# A nanobody against ribosomal protein bL12

The target was large ribosomal subunit protein bL12 from Flavobacteriales.

Target sequence: MIEKLAEQLVNLTVKQVNELAIFLKKEYGIKPETTSVKMENTSSQKEKTYEKEEKNFFNIILKSSGNSKLSVVKLVKEITGKGLKESKDLVDNIPSLLKESVNKKEAEDFKNRFEEIGAEVELK

Starting nanobody, numbered sequentially rather than by an antibody scheme: QVQLVETGGGSVQAGDSLTLSCAASERTDSFLTLGWYRQVPGKEREPVAALDVGTDTTNYADSVEGRFTISRDNAKNTMYLRMSSLKPEDTAVYYCAASFLDSRGRPYRYWGQGTQVTVSS

Computed backbone of the complex, before any changes:
Amino acid sequence: MIEKLAEQLVNLTVKQVNELAIFLKKEYGIKPETTSVKMENTSSQKEKTYEKEEKNFFNIILKSSGNSKLSVVKLVKEITGKGLKESKDLVDNIPSLLKESVNKKEAEDFKNRFEEIGAEVELK
Amino acid sequence: QVQLVETGGGSVQAGDSLTLSCAASERTDSFLTLGWYRQVPGKEREPVAALDVGTDTTNYADSVEGRFTISRDNAKNTMYLRMSSLKPEDTAVYYCAASFLDSRGRPYRYWGQGTQVTVSS
Repeated sequence: MIEKLAEQLVNLTVKQVNELAIFLKKEYGIKPETTSVKMENTSSQKEKTYEKEEKNFFNIILKSSGNSKLSVVKLVKEITGKGLKESKDLVDNIPSLLKESVNKKEAEDFKNRFEEIGAEVELK
Repeated sequence: QVQLVETGGGSVQAGDSLTLSCAASERTDSFLTLGWYRQVPGKEREPVAALDVGTDTTNYADSVEGRFTISRDNAKNTMYLRMSSLKPEDTAVYYCAASFLDSRGRPYRYWGQGTQVTVSS
């Protein structure tokens, strides 16, 4: 059965291998090595180059206000510290940049808060 | 046109402190974000610190957290980067940056000319 698994892994594209590595990290806490999976018998040989995922500056882009435009304008005003008119203009001219260079924790919190009221947000 | 002028760079020893200044030709409270970036030759310019003008919240790169502080003085239209406990790996050209949004929410960014910081061991 290991031979079939090896054949499947060899046939994966680079994109599919990357997706599998991300999945393994999320589900099992495994930090993948970038070595080919056909080389599984040699994984004990050298494993230790870990990719650093360090992104500490995120931009928050409003992509859609959904059906609750008034609620989205209010949240934009709260988050940006801008006036009501400016906040409404940001919502009216999507896609629009709401915040720039915020940390990961804040970016994820803002994204969740917008999604709760039906808005769509992109973190870049 | 917005002009940004950095001052305060120089050569120092590891463990020293240095404060960079960035004078803006326009009021800083009209910006979206004020920031400091740095560039080592052969590498891309990387963010170091950012200040959100609307909320006065700050963010730092992990490599400088706890050592660097971004601030501003609205009366002087100037932003600052206080760098303490400097290390040789902090050696770089430092750039201040300011971003605006136009009336349609599109960002524009302005850069200073850069100032060299060199930290000797």

Every structure and outcome here came from computational prediction, and none was measured in an experiment.

## CDR2 and CDR1

The first variant put tyrosine in place of the binder's Thr55, in CDR2, and was predicted to bind worse than the starting design. Threonine had only grazed the target's Ile79, Thr80, Gly81 and Lys99, around the end of a helix. The tyrosine variant could not be placed on the target with confidence, so its contacts offered no explanation. The starting design remained the running best.

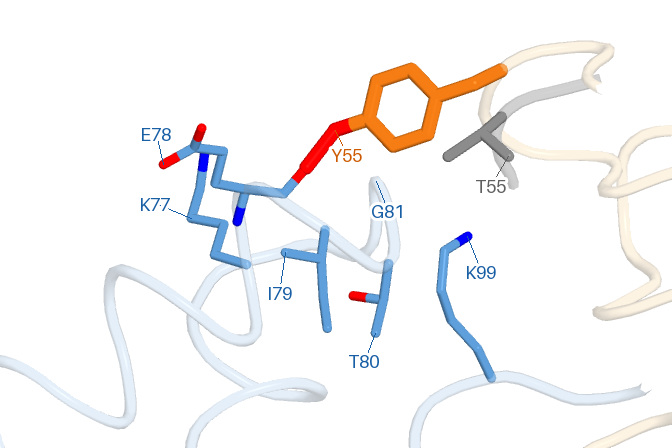
Tyrosine in place of Thr55 near the target's Lys77 to Gly81 and Lys99, with the old side chain gray, the new one orange and target residues blue. Here and below, any dashes link polar atoms that lie close in one sampled model; some don't hold up in repeat predictions, and the text doesn't count them.

With phenylalanine in place of Leu32, in CDR1, the nanobody was predicted to bind better. Leucine had rested against the target's Leu97, whereas the ring reached Lys82, Lys99 and Glu100 as well. Lysine and glutamate carry nonpolar carbons behind their charged tips, and a broad ring probably covered those better than leucine could. This variant became the running best.

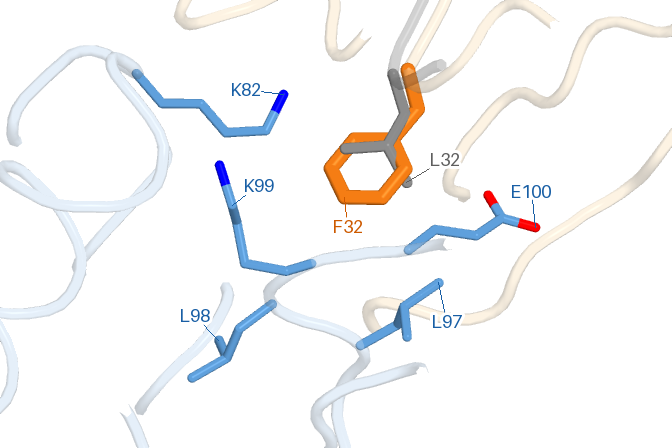
Phenylalanine in place of Leu32, with the target's Lys82 and Leu97 to Glu100.

## Along the target's strand

Arginine in place of Gly105, in CDR3, gave a variant predicted to bind far worse. The glycine's backbone had formed a hydrogen bond with the backbone of the target's Leu97, in a strand, and the variant had no reliable pose. Glycine permits close approaches and unusual backbone angles, either of which arginine may have prevented. Gly105 stayed.

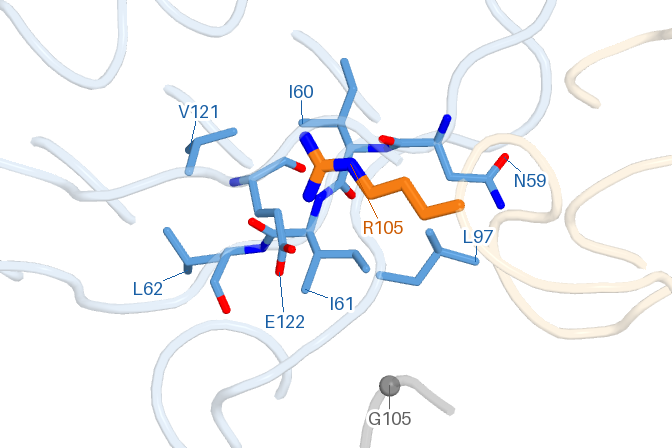
Arginine in place of Gly105, laid onto the earlier design's pose, with target residues including Ile60, Ile61, Leu62, Leu97 and Val121.

Next came methionine in place of Ser99, also in CDR3, and the predicted binding was worse. Serine had made a hydrogen bond to the target's Glu100, which methionine exchanged for packing against Leu97 and Glu100. Elsewhere, the binder's Phe32 traded the target's Glu100 for Leu98, and its Pro107 stopped packing against Leu97. Nonpolar contact apparently did not make up for depriving the glutamate of a polar partner, and the replacement was dropped.

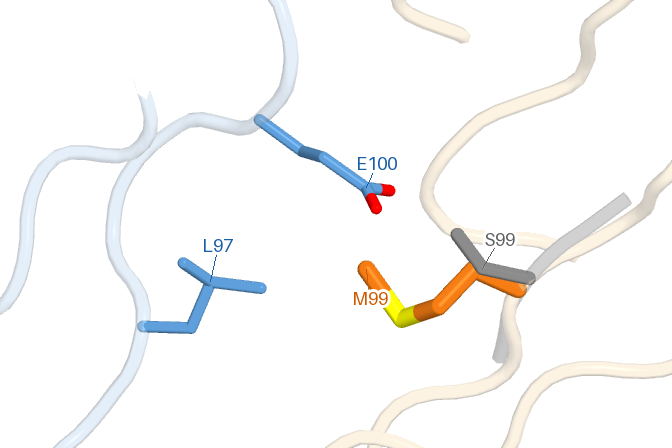
Methionine in place of Ser99, beside the target's Leu97 and Glu100.

A variant combining aspartate in place of Phe32 with glycine in place of Ala50, in CDR2, was predicted to bind far worse. No dependable pose emerged. The ring that had covered the target's Lys82, Leu97, Lys99 and Glu100 was gone, as was alanine's faint contact with Phe57 and Ser101. A small, charged side chain seemed a poor substitute for that ring, but the loss could not be assigned to either replacement alone. Neither was kept.

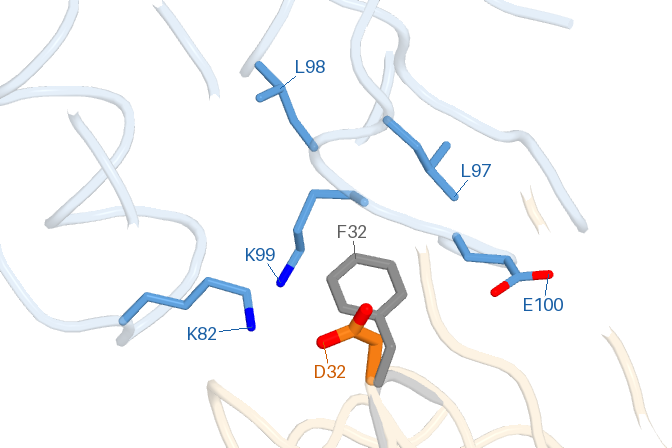
Aspartate in place of Phe32, laid onto the earlier design's pose, with the target's Lys82 and Leu97 to Glu100.

Arginine in place of Ser99 was predicted to bind better. Like methionine, it packed against the target's Leu97 and Glu100, but it also turned serine's hydrogen bond with Glu100 into a salt bridge. The pose shifted: the binder's Phe32 again traded Glu100 for Leu98, while its Leu101 and Arg104 stopped packing against the target's Leu97 and Asn93, respectively. Since methionine had offered similar packing without benefit, the positive charge was the likely advantage. Arg99 joined Phe32 in the running best.

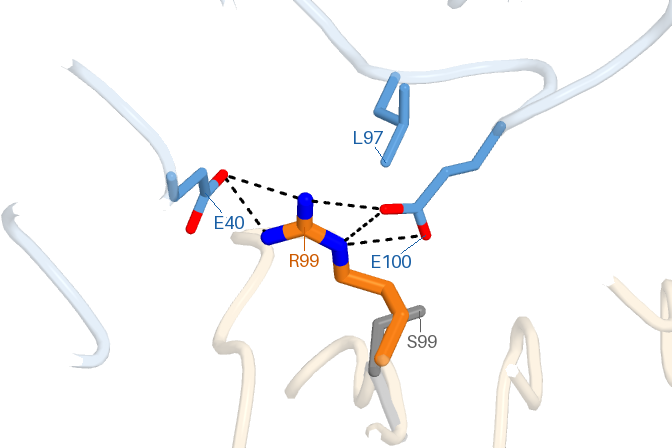
Arginine in place of Ser99, with the old binder laid onto the new pose and the target's Glu40, Leu97 and Glu100 drawn.

## The CDR3 loop and position 55

Glycine in place of Arg104 left predicted binding about the same. The arginine had merely brushed the target's Asp89 and Asn93, and the glycine made a hydrogen bond to Asn93 through its backbone. The long side chain seemed to contribute little in this pose, and the running best was unchanged.

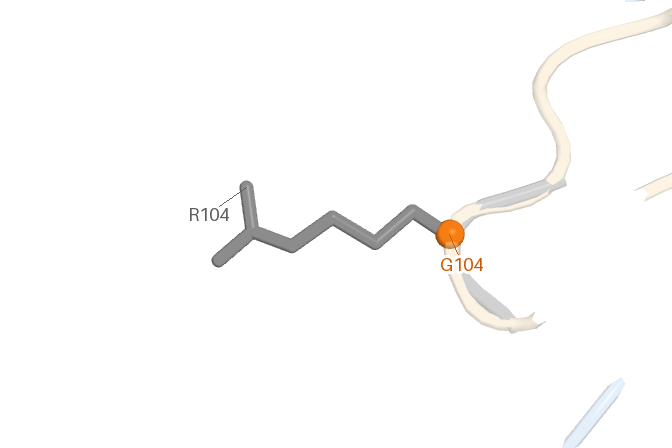
Glycine in place of Arg104, with no target residue near enough to be drawn.

The variant with leucine in place of Pro107, further along CDR3, was predicted to bind far worse. Proline had made only slight contact with the target's Leu97, too little to explain why the variant lacked a trustworthy pose. Because proline restricts the backbone, it may have helped shape the loop in this setting. It was retained.

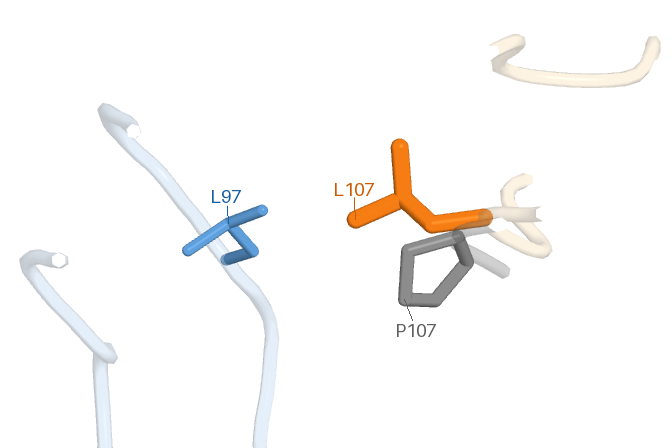
Leucine in place of Pro107, next to the target's Leu97.

Tyrosine in place of Thr55 together with leucine in place of Pro107 was also predicted to bind far worse. Both original residues had touched the target lightly, threonine near the helix end and proline at Leu97, and the variant's position on the target was uncertain. Each replacement had already been unfavorable alone, and the pair was set aside.

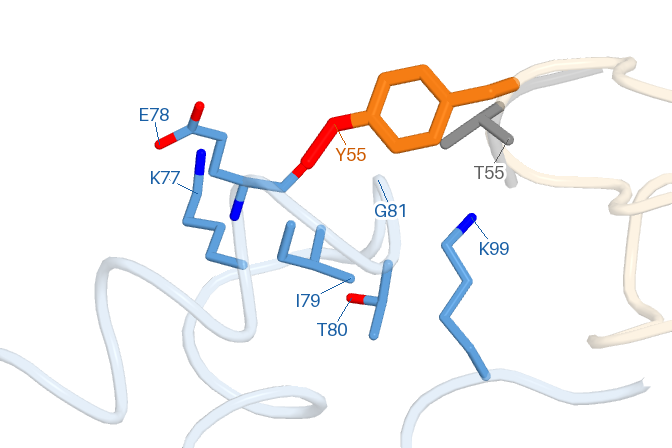
Tyrosine in place of Thr55, with the target's Lys77 to Gly81 and Lys99.

## Between the strand and the helix end

When tyrosine was put in place of Phe32, the nanobody was predicted to bind worse. The pose moved, and tyrosine formed hydrogen bonds to the backbone of the target's Leu97 and Leu98. It still packed against Lys82 and Leu98, but lost phenylalanine's packing against Leu97 and Lys99. Accommodating the hydroxyl may have cost more in ring contact than the hydrogen bonds returned, so Phe32 stayed.

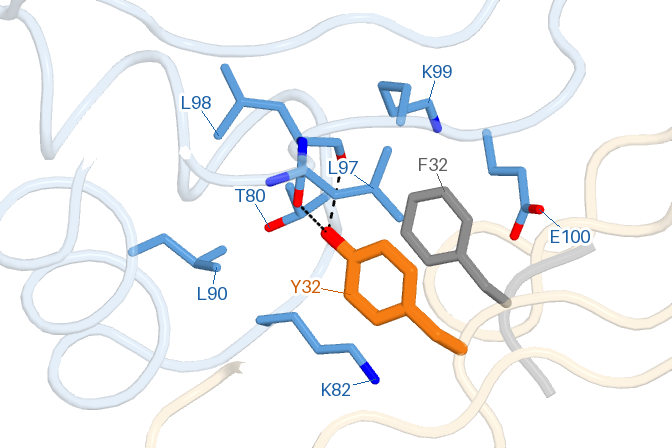
Tyrosine in place of Phe32, among the target's Thr80, Lys82, Leu90 and Leu97 to Glu100.

Pairing tyrosine in place of Thr55 with glutamate in place of Asp102, in CDR3, gave a variant predicted to bind far worse. In a shifted pose, tyrosine went beyond threonine's light touch, forming a hydrogen bond to the backbone of the target's Glu78 and packing against Glu78, Ile79 and Gly81. The binder's Pro107 also settled against the target's Leu97. Neither acidic residue at binder position 102 had a steady target contact. The contacts did not explain the decline, and both replacements were discarded.

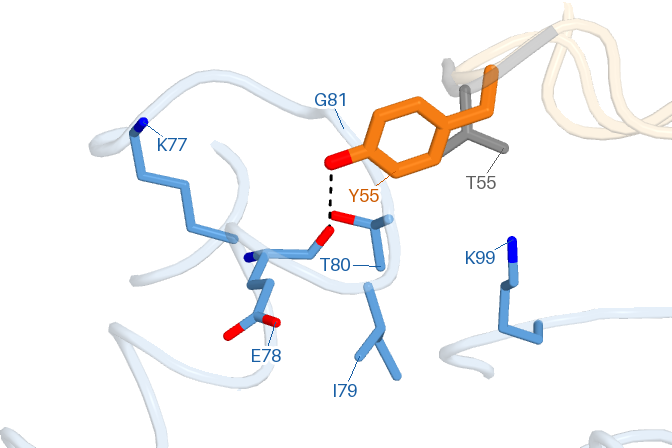
Tyrosine in place of Thr55, beside target residues Lys77 to Gly81 and Lys99.

Serine in place of Gly54 together with tyrosine in place of Thr55 was predicted to bind better. Glycine had only skimmed the target's Thr80 and Gly81, whereas serine formed a hydrogen bond to the Thr80 backbone. Tyrosine bonded to the Glu78 backbone and packed against Gly81. Helix ends expose backbone carbonyls, which suit hydroxyl donors like these. Serine may have steadied the loop so that tyrosine could be useful, but it was never tried alone, and the gain belonged to the pair. Both entered the running best.

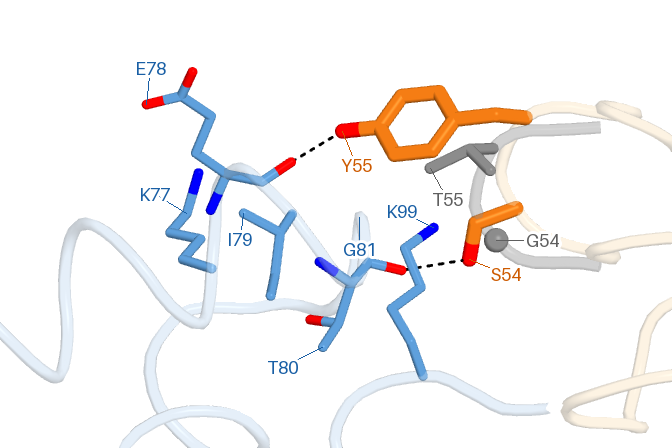
Serine in place of Gly54 and tyrosine in place of Thr55, with the target's Lys77 to Gly81 and Lys99.

With valine in place of Tyr55, the predicted binding was worse. The hydrogen bond to the target's Glu78 and the packing against Gly81 disappeared, leaving the same marginal contacts that threonine had made. This suggested that, with Ser54 present, tyrosine's reach or hydroxyl did contribute. Tyr55 was kept.

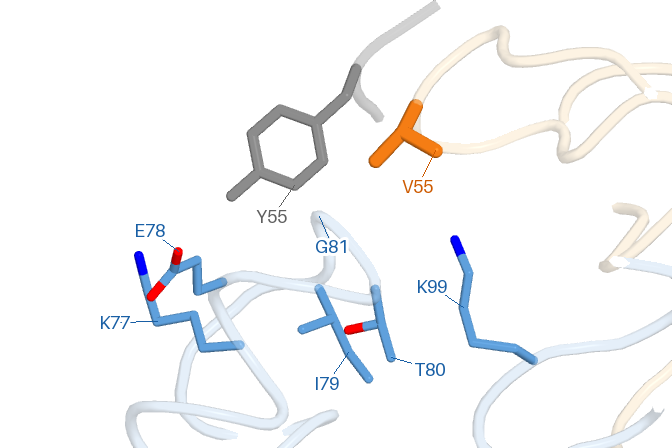
Valine in place of Tyr55, near the target's Lys77 to Gly81 and Lys99.

## CDR3 and its neighbors

Isoleucine in place of Pro107 was predicted to bind far worse. As with leucine, proline's slight contact with the target's Leu97 gave way to a complex that could not be modelled confidently. An effect on loop shape was again plausible, though unproven, and the proline remained.

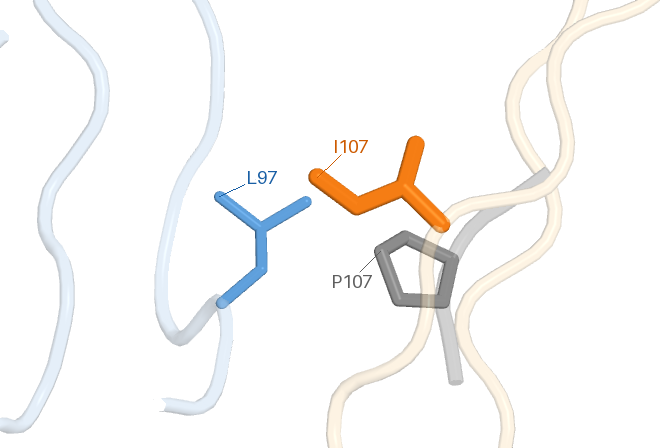
Isoleucine in place of Pro107, laid onto the earlier design's pose, with the target's Leu97.

A variant carrying glutamine in place of Tyr55 and leucine in place of Arg99 was predicted to bind far worse. Glutamine made hydrogen bonds to the backbone of the target's Glu78 and Ile79 but lost the ring's packing against Gly81. Leucine still lay against the target's Glu100, without arginine's salt bridge or its contact with Leu97. The result fitted the earlier preference for a polar partner at Glu100, although either replacement could have contributed. Neither was carried forward.

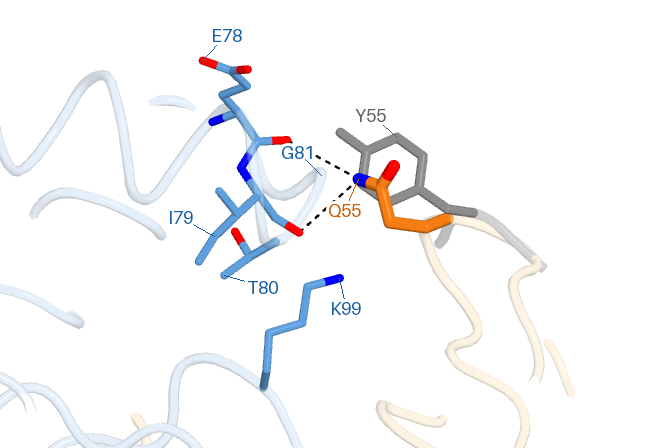
Glutamine in place of Tyr55, with the old binder laid onto the new pose and the target's Glu78 to Gly81 and Lys99 drawn.

Threonine in place of the binder's Phe100, in CDR3, made no appreciable difference to predicted binding. Neither side chain held a steady contact with the target, although the binder's Pro107 gained packing against Leu97. The ring appeared dispensable for the interface, and the running best stood.

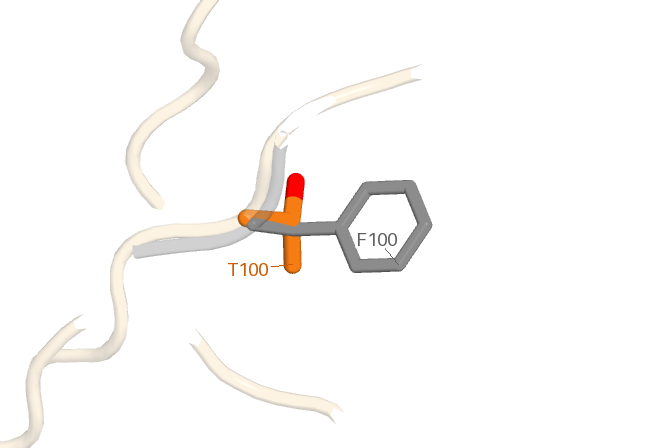
Threonine in place of the binder's Phe100, with no target residue close enough to appear.

With leucine in place of Pro107 and threonine in place of Tyr108, the nanobody was predicted to bind about as well as the running best. Leucine packed against the target's Leu97, which proline had only grazed, while position 108 had no lasting contact before or after. The binder's Phe32 gave up the target's Leu97, Leu98 and Lys99 for Thr80. The backbone of the binder's Phe31 gained a hydrogen bond to Lys82, and Ser54 packed against Gly81, so gains and losses may have balanced.

Proline was therefore not indispensable. The tolerance for leucine could have come from Thr108 or from Ser54 and Tyr55, which the earlier leucine variants had lacked as a pair. The new replacements were not adopted.

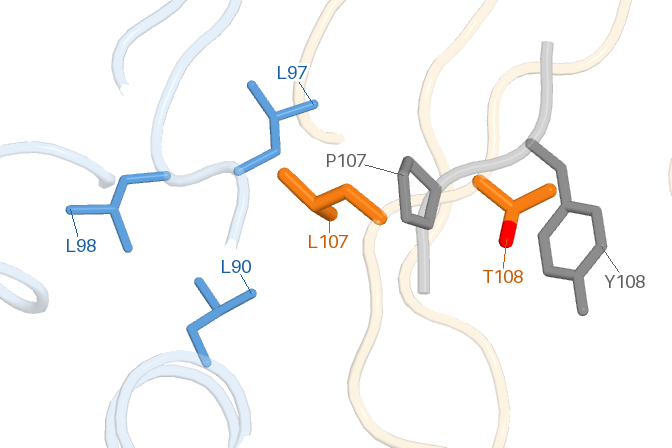
Leucine in place of Pro107 and threonine in place of Tyr108, with the target's Leu90, Leu97 and Leu98.

Asparagine in place of Ser103, in CDR3, left predicted binding essentially level. Both small polar residues only just reached the target's Asp89, which suggested a peripheral position. Ser103 stayed.

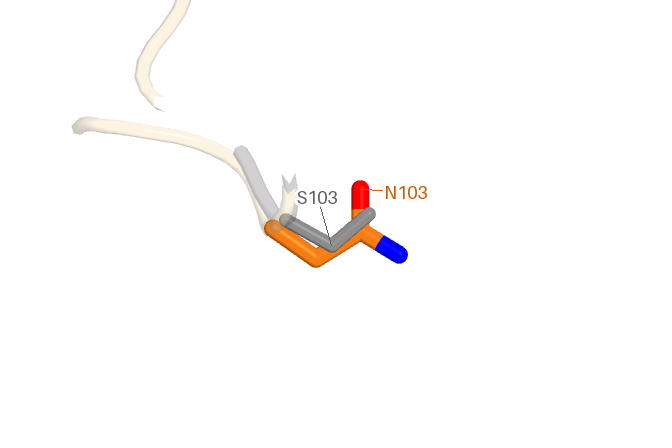
Asparagine in place of Ser103, with no target residue within drawing range.

## The complex as a whole

The best design overall carried phenylalanine in place of Leu32, serine in place of Gly54, tyrosine in place of Thr55 and arginine in place of Ser99. It was predicted to bind far better than the starting nanobody, and its interface was modelled with confidence.

Final sequence: QVQLVETGGGSVQAGDSLTLSCAASERTDSFFTLGWYRQVPGKEREPVAALDVSYDTTNYADSVEGRFTISRDNAKNTMYLRMSSLKPEDTAVYYCAARFLDSRGRPYRYWGQGTQVTVSS

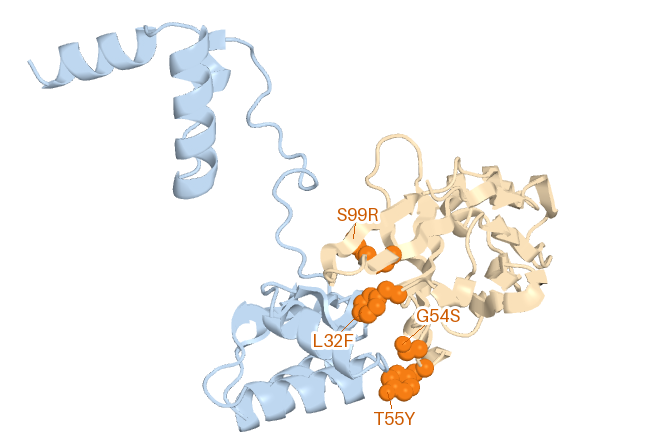
The whole final complex, with the target pale blue, the binder pale orange and the side chains that differ from the start as orange spheres.

Along the target's strand, the predictions favored nonpolar packing combined with complementary charge. Binder position 32 did best with phenylalanine, spread across the target's Lys82, Leu97, Leu98 and Lys99. Position 99 did best with arginine, which joined the binder's Arg109 in forming salt bridges to the target's Glu100, while the binder's Thr33 supplied a hydrogen bond. At the helix end, they favored Ser54 and Tyr55 together, bonded to the backbone of the target's Thr80 and Glu78.

Other contacts were never tested by replacement. The binder's Asp52 paired with the target's Lys99, and its Pro47, Asn59 and Ala61 packed against the target's Phe57. The binder's Asn59 also made hydrogen bonds to the backbone of the target's Asn56 and Ser101, and its Asp62 bonded to Asn56.

On the binder, the predictions argued against tyrosine at position 32, purely nonpolar side chains at 99, Tyr55 without Ser54, arginine in place of Gly105, and replacing Pro107 on its own. The replacements tried at positions 100, 103 and 104 changed little. Extra contacts did not guarantee a gain, and the predictions favored designs that kept the ring's packing on the strand, paired Glu100 with positive charge and offered hydroxyls to the helix end.